Student: The target is a ferritin from Bacillaceae: MGWMYNYYDFEEGLRQNQSLFRDINQATNDEYQAIQYYSALANMAPNNQIKQTILGIRQDEIRHFNWFSRSYHRLTNHFPNLTIATPPKSFQEGVKESLKDEGKTPAFYRSIAARTTDEPTRRRFLRAADDEARHEQLFKQIARQTGIREV

The starting design is this minibinder: MKKAEDLNFDDFLEAYKKRGPKSVDEIRQFIFDYFLPYASEEELKNEVEAIGVSSFIFSQSKSLKEIIKYLKVLFKYYAIFIKNNQ

Predicted complex (target, then binder):
């Protein structure tokens, strides 16, 4: 009787961890790609104020990448799978895509935080979710300043 | 200053093997030394401190194939960084 309950709990725990670890890897790669994407986007910026705003967002993404990489390795003993971003085709398209991505990210990070029992990981994902919500507001401001409309 | 288009992964891999870095600090120094001819010293130093080592901190490579995979990702990152800053 006890071995069957332990087996069932063990299997469910593996399934939950696989989903969590997959999502942490995805978050890590998303931050890695954002660093490169925002470097390119900043170089396309129409003025220095907007450029510096995007570079400030990039600094947060670097911080998030370092946090999530450490969490992934601590939890899995593996290096996350990383891929290279495709740069934005234009400033306008880059801002539109960034608004879309930043709008979805806070919920994703809060979902990860809710599913982990590792306190450093939970804290980091909650803080990153707040940062991403601020980034969305900054991109909305950029869109207003440059005549770019959300679709 | 060398041009980004002269960057070659096979040369990077051979330099890594010859240098044989074994710690986070040695990997950081290897990355800095290798890419220095292509970049501003201060910009490269800041980038290596910010990003370039954390990809390797988590390497617990069990095989040469796995090491090469991560070196490719690292190389691509710095090749793009250099191209964007030339």
């Amino acid at each position: 009787m006890g071995w069957m309950y332990n087996y069932y709990d063990f299997e469910e725990g593996l399934r939950q961890n696989q989903s969590l670890f997959r999502d942490i890897n995805q978050a890590t790669n998303d931050e890695y790609q954002a660093i490169q994407y925002y470097s390119a986007l900043a170089n396309m910026a129409p003025n220095n104020q907007i450029k510096q705003t995007i570079l400030g967002i990039r600094q947060d993404e670097i911080r998030h990448f370092n946090w999530f990489s450490r969490s992934y390795h601590r939890l899995t003993n593996h290096f996350p799978n990383l891929t290279i971003a495709t740069p934005p085709k234009s400033f306008q398209e880059g801002v539109k895509e960034s608004l879309k991505d930043e709008g979805k990210t806070p919920a994703f990070y809060r979902s990860i935080a809710a599913r982990t029992t590792d306190e450093p990981t939970r804290r980091r994902f909650l803080r990153a979710a707040d940062d991403e919500a601020r980034h969305e507001q900054l991109f909305k401001q950029i869109a207003r300043q440059t005549g770019i409309r959300e679709v | 200053m060398k041009k980004a288009e002269d960057l070659n992964f096979d040369d990077f891999l051979e330099a890594y093997k010859k240098r044989g870095p074994k710690s986070v600090d040695e990997i950081r120094q290897f990355i800095f030394d290798y890419f220095l001819p292509y970049a501003s010293e201060e910009e490269l130093k800041n980038e290596v401190e910010a990003i370039g080592v954390s990809s390797f901190i988590f390497s617990q490579s069990k095989s040469l194939k796995e090491i090469i995979k991560y070196l490719k990702v690292l190389f691509k990152y710095y090749a793009i960084f250099i191209k964007n800053n030339q």

How does it sit?

Tutor: The structures and outcomes here are all computed predictions, not measurements. On the binder's third helix, Glu47 forms a salt bridge with target Arg58, Ala50 makes a backbone hydrogen bond to target Asn66, and Ile51 rests on target Ile35. Binder Gln60, in a loop, meets target His73. Along the fourth helix, binder Tyr70, Val73, Lys76, Tyr77 and Ile80 cover the target's Tyr32, Gln36, Phe79, Leu82 and Ile84.

Student: The first round makes Ser54Asp, Phe58Tyr, Ile80Phe and Asn84Ser. Binder Ser54 and Phe58, in the loop, have no stable contacts, Ile80 touches target Ile84, and Asn84 grazes target Ser39 and Asn43. Does affinity go up or down?

Tutor: Up, by prediction, so this becomes the working design. Asp54 pairs with target Arg70, Tyr58 meets target Phe79, and Ser84 makes a backbone hydrogen bond to target Asn43. Phe80 spreads across the target's Gln36, Ala40, Ile84 and Pro87. Complementary charge and broader nonpolar contact may both help, but the credit is shared.

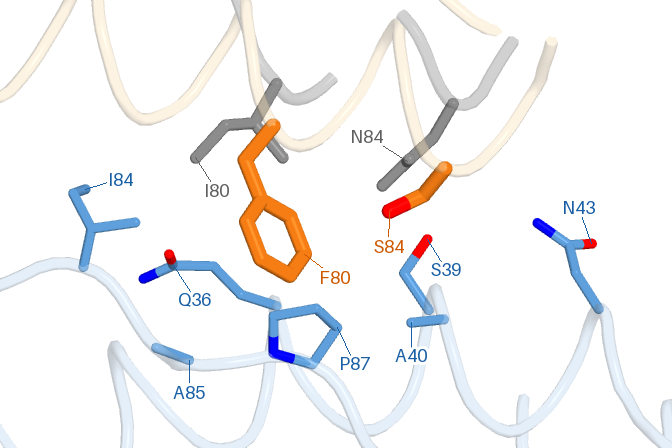
Ile80Phe and Asn84Ser near target Gln36, Ala40, Asn43 and Ile84, with old side chains gray, new ones orange and target residues blue. Here and below, any dashes link polar atoms that lie close in one sampled model; a bond that most other predictions lack is treated as absent in the text.

Student: Take Ala50Lys, Asp54Met, Tyr58Arg and Phe81Gln. Binder Ala50 touches target Ile62 and Asn66, Asp54 and Tyr58 hold their new contacts, and Phe81 skims target Arg58. Is binding increased, decreased or unchanged?

Tutor: Greatly decreased, in the prediction, with no reliable placement of the binder. Removing a salt bridge and adding positive charges near the target's arginines could both hurt.

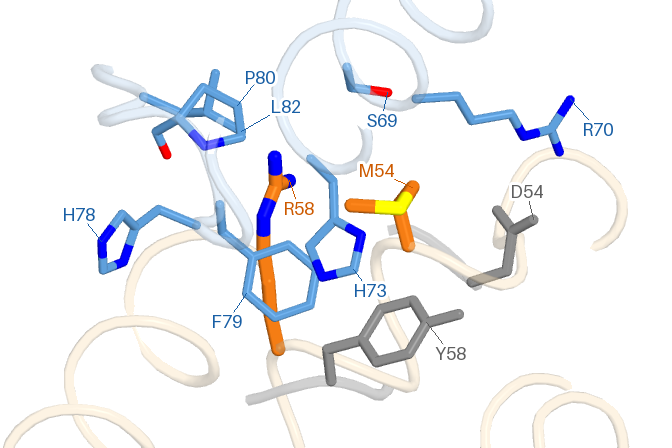
Tyr58Arg and Asp54Met, laid onto the earlier pose, near target Arg70, His73 and Phe79.

Student: Ser59Leu changes a binder loop residue that brushes target Phe79. Does it gain or lose affinity against the working design?

Tutor: It gains predicted affinity and is carried forward. Leu59 has no lasting hold on the target, so the contacts don't explain why.

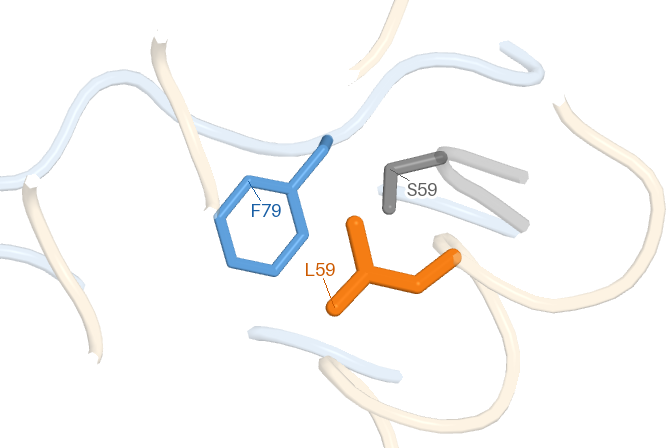
Ser59Leu beside target Phe79.

Student: Should I prioritize Ala50Lys, Ser55Asp, Val73Pro and Lys76Val together? Binder Ala50 sits on target Ile62 and Asn66, Ser55 is free, Val73 touches target Tyr32 and Leu82, and Lys76 lies along target Ile84.

Tutor: No, expected binding falls sharply, and no dependable arrangement emerges. Proline lacks the backbone hydrogen that a helix needs, making it a suspect, though Ala50Lys also appears in the earlier losing set.

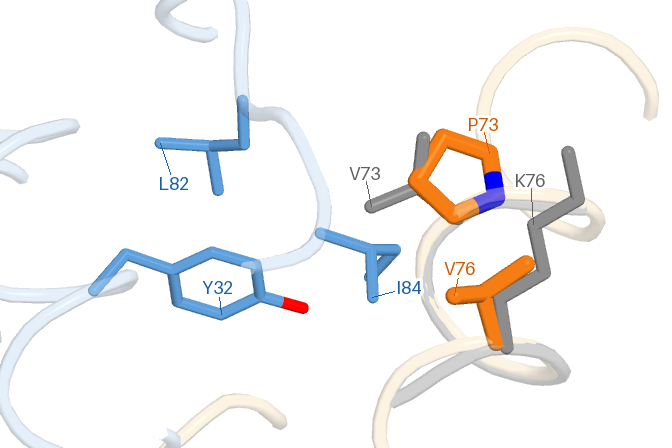
Val73Pro and Lys76Val, laid onto the earlier pose, near target Tyr32, Leu82 and Ile84.

Student: What about Ile51Leu, Val53Thr, Tyr70Phe and Phe80Trp? Binder Ile51 contacts target Ile35 and Ile62, Val53 grazes target Asn66, Tyr70 meets target Phe79, and Phe80 covers target Gln36, Ala40 and Pro87. Up or down?

Tutor: Far down, as modelled, with the binder's position uncertain. The changes look conservative, but a larger ring or different branching may spoil a close fit. None can be blamed alone.

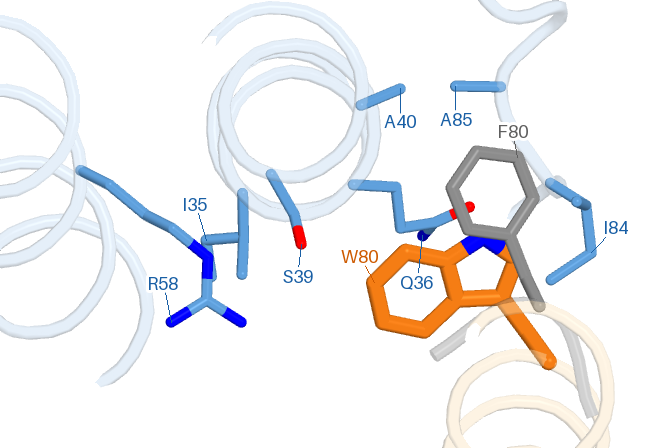
Phe80Trp near target Gln36, Ala40 and Ile84.

Student: How would you classify Tyr77Arg? The binder's tyrosine lies against target Tyr32, Ile35 and Gln36.

Tutor: Predicted binding is much decreased. Arg77 still reaches Tyr32 and Gln36, but loses Ile35 and brings positive charge close to target Arg58. Binder Ala50 also loses its hydrogen bond. Repulsion may contribute, along with the missing ring.

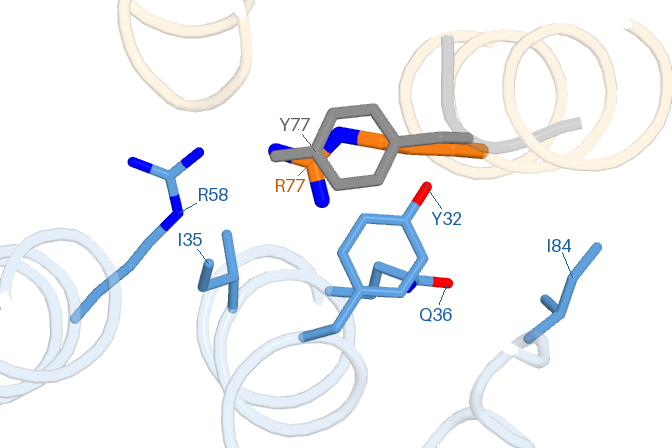
Tyr77Arg among target Tyr32, Ile35, Gln36 and Arg58.

Student: Tyr77Glu puts the opposite charge on that same patch. Is affinity gained or lost?

Tutor: Much of the computed affinity is lost, and there is no trustworthy pose. Since both charges fare badly, repulsion can't be the whole explanation. The patch probably needs the broad, uncharged surface that tyrosine supplies.

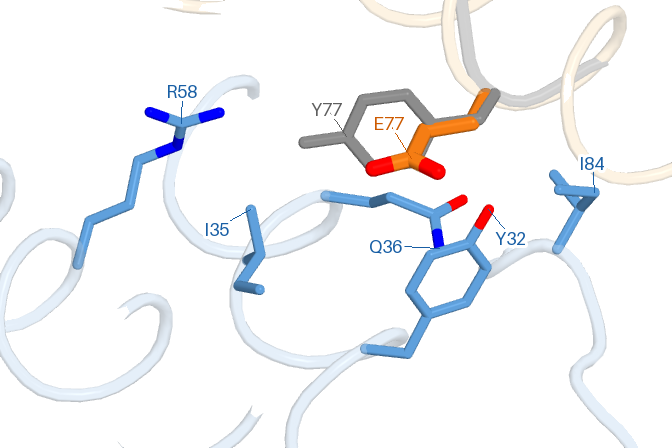
Tyr77Glu, laid onto the earlier pose, near target Tyr32, Ile35, Gln36 and Arg58.

Student: Are Val53Glu and Val73Arg worth prioritizing as a pair? Binder Val53 only skims target Asn66, while Val73 rests on target Tyr32 and Leu82.

Tutor: No, predicted binding drops steeply, and the complex is left unresolved. Burying arginine against those largely nonpolar side chains would be costly, though the glutamate could also be responsible.

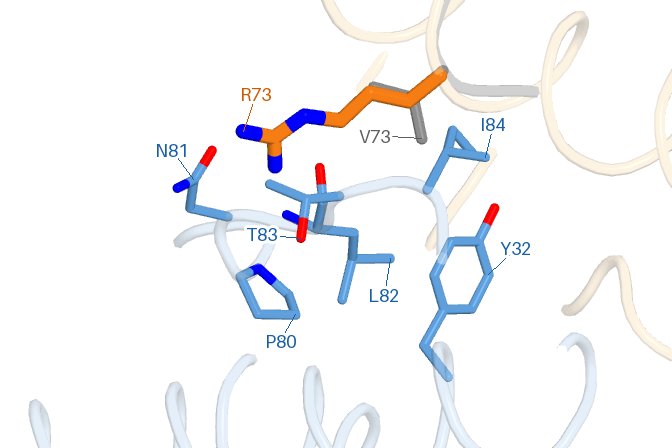
Val73Arg, laid onto the earlier pose, near target Tyr32 and Leu82.

Student: Next come Ile51Gln and Lys76His. Binder Ile51 sits against target Ile35 and Ile62, and Lys76 against target Ile84. Which way does affinity move?

Tutor: A long way down, by prediction. The binder shifts. His76 keeps Ile84, while Gln51 trades its nonpolar contacts for a backbone hydrogen bond to target Asn66. Binder Ser55 also bonds to Asn66 and Tyr58 reaches target His73, but Ala50 loses its bond. The new contacts apparently don't repay the lost hydrophobic fit.

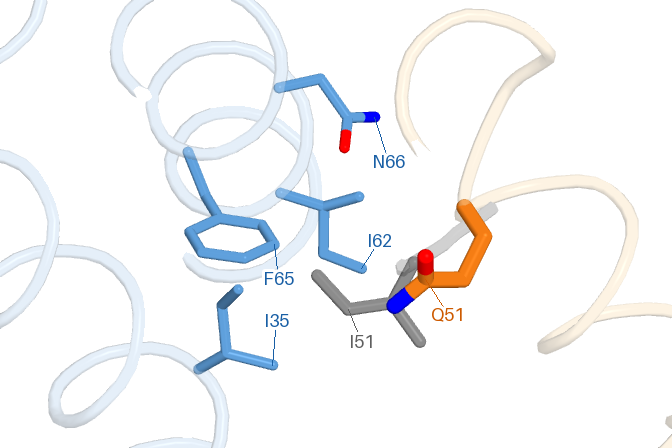
Ile51Gln near target Ile35, Ile62, Phe65 and Asn66.

Student: Phe80Ser replaces the binder ring covering target Gln36, Ala40 and Pro87. Increased, decreased or unchanged?

Tutor: Modelled binding is heavily decreased, with no convincing placement. Serine is small and polar, and presumably leaves that surface uncovered.

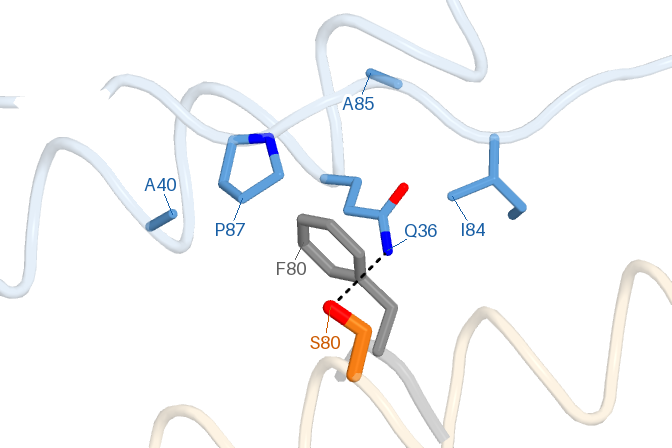
Phe80Ser near target Gln36, Ala40, Ile84 and Pro87.

Student: Phe80Ile swaps the same ring for the starting residue. Does that gain or lose affinity?

Tutor: It loses a great deal of predicted affinity, and the pose is again uncertain. Hydrophobicity alone seems insufficient, and the ring's flat shape and reach probably matter. Isoleucine does allow a pose in the starting design, so its effect may depend on the other changes.

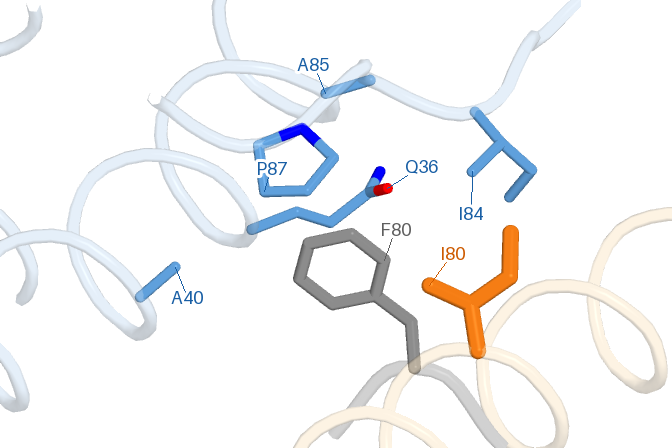
Phe80Ile near target Gln36, Ala40, Ile84 and Pro87.

Student: Should I prioritize Arg28Lys with Leu74Ser? They lie on the binder's second and fourth helices, and neither old residue regularly touches the target.

Tutor: Yes, expected binding rises, and both join the working design. The new residues make no stable contact either, but binder Phe80 now reaches target Ala85. A subtle repositioning is possible, though the cause is unclear.

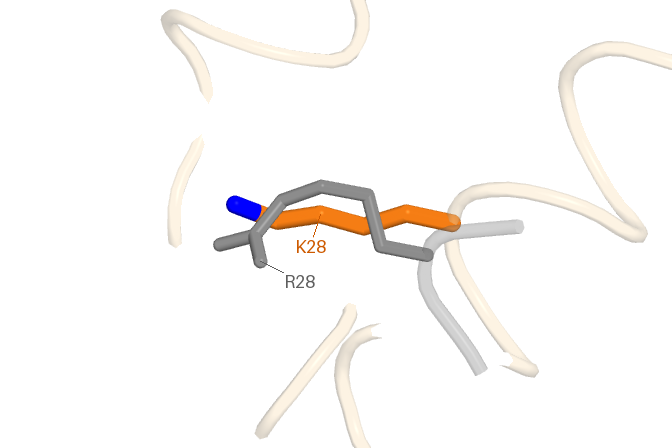
Arg28Lys, with no target residue close enough to draw.

Student: Does Ala50Phe push affinity up or down? The binder's alanine touches target Ile62 and bonds through the backbone to target Asn66.

Tutor: Down, the prediction says. Phe50 keeps both contacts but finds no new partner. The extra bulk may be awkward where the helix approaches the target closely.

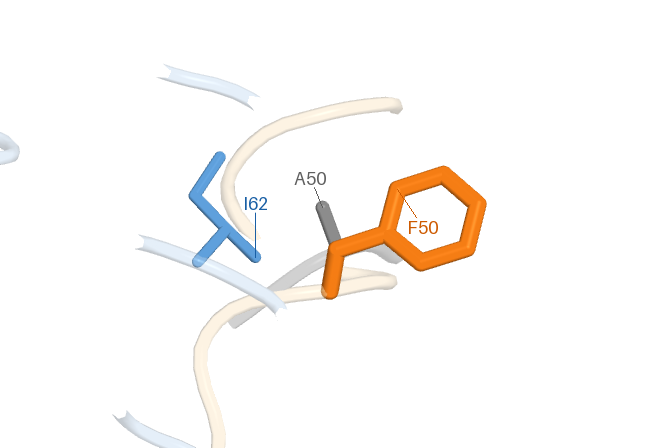
Ala50Phe beside target Ile62.

Student: Classify Gly20Lys, in a binder loop with no regular target contact.

Tutor: Predicted binding is greatly increased, and the change is kept. Lys20 makes no stable contact itself. Elsewhere, binder Val53 settles against the target's Ser69, Arg70 and Phe79, while binder Tyr70 leaves Phe79. Replacing a flexible glycine might alter how the binder folds and presents its contact loop, but that is an inference.

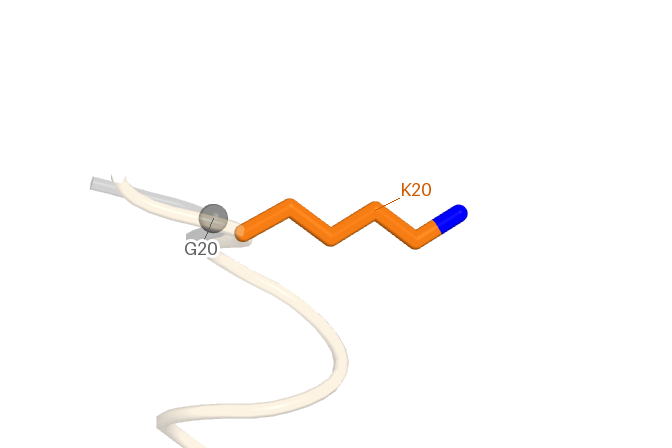
Gly20Lys, with no target residue close enough to draw.

Student: Binder Val73 now touches only target Tyr32. Does Val73Ile gain or lose affinity?

Tutor: Neither; computed affinity is about the same, so valine stays. Ile73 adds target Leu82, while binder Ile51 loses its contact with target Phe65. The two effects may cancel.

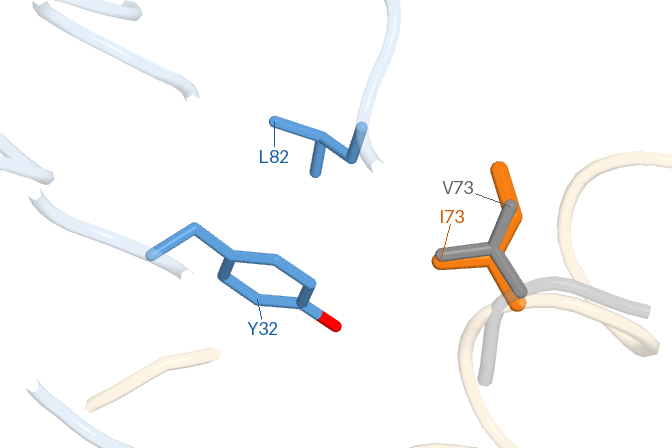
Val73Ile near target Tyr32 and Leu82.

Student: Should I prioritize Asp54Pro, Ile57Phe, Val73Met and Phe80Arg together? Binder Asp54 pairs with target Arg70, Ile57 touches target His73 and Phe79, Val73 meets target Tyr32, and Phe80 spans target Gln36, Ala40, Ile84, Ala85 and Pro87.

Tutor: No, predicted binding falls a long way. The binder shifts, with Pro54 on target Phe65, Phe57 on target Ser69, Phe79 and Pro80, and Met73 on target Leu82. Arg80 only hydrogen-bonds to the backbone of target Ala85. Losing the ring fits the earlier results at position 80, but the salt bridge and some of binder Val53's contacts go too.

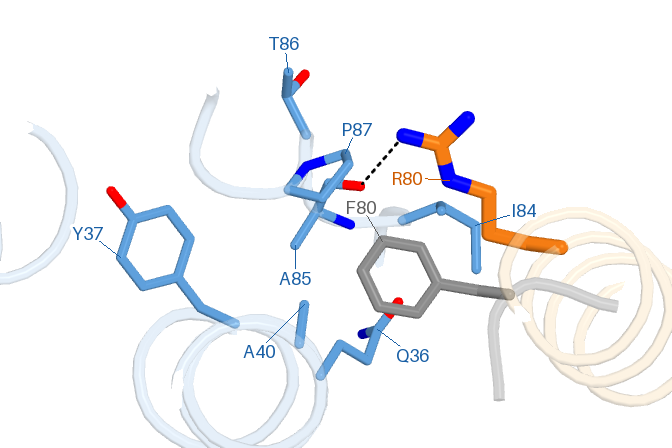
Phe80Arg near target Gln36, Ala40, Ile84, Ala85 and Pro87.

Student: Which design comes out best overall?

Tutor: The working design carrying Gly20Lys, Arg28Lys, Ser54Asp, Phe58Tyr, Ser59Leu, Leu74Ser, Ile80Phe and Asn84Ser. It is predicted to bind far better than the start, with a confidently modelled interface. Its sequence is: MKKAEDLNFDDFLEAYKKRKPKSVDEIKQFIFDYFLPYASEEELKNEVEAIGVDSFIYLQSKSLKEIIKYLKVSFKYYAFFIKSNQ

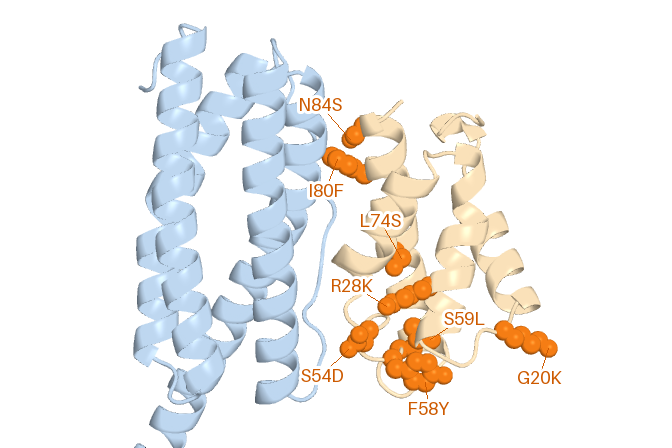
The final complex, with the target pale blue, the binder pale orange and side chains that differ from the start as orange spheres.

Student: So what does this target want from a binder?

Tutor: The predictions most clearly favor aromatic side chains on the binder's fourth helix. Tyr77 covers target Tyr32, Ile35 and Gln36 and hydrogen-bonds to target Arg58, while Phe80 fills the surface from target Ala40 to Pro87. Valine or isoleucine suits binder position 73, and alanine beats phenylalanine at 50.

With less direct evidence, they favor nonpolar binder residues at 51, 53, 56 and 57, against the target's Phe65, Phe79 and Leu82. Binder Glu47 and Asp54 supply negative charge for target Arg58 and Arg70. Hydrogen bonds complete the interface, from binder Gln60 and Lys69 to the target loop at Phe79 and Asn81, and from binder Ser84 and Asn85 to target Asn43.

The predictions argue against charge at binder position 77, smaller side chains at 80 and bulk at 50, and more tentatively against polar residues at 51 or 73. They also reward some changes outside the interface, notably Gly20Lys, so contacts alone are an incomplete guide.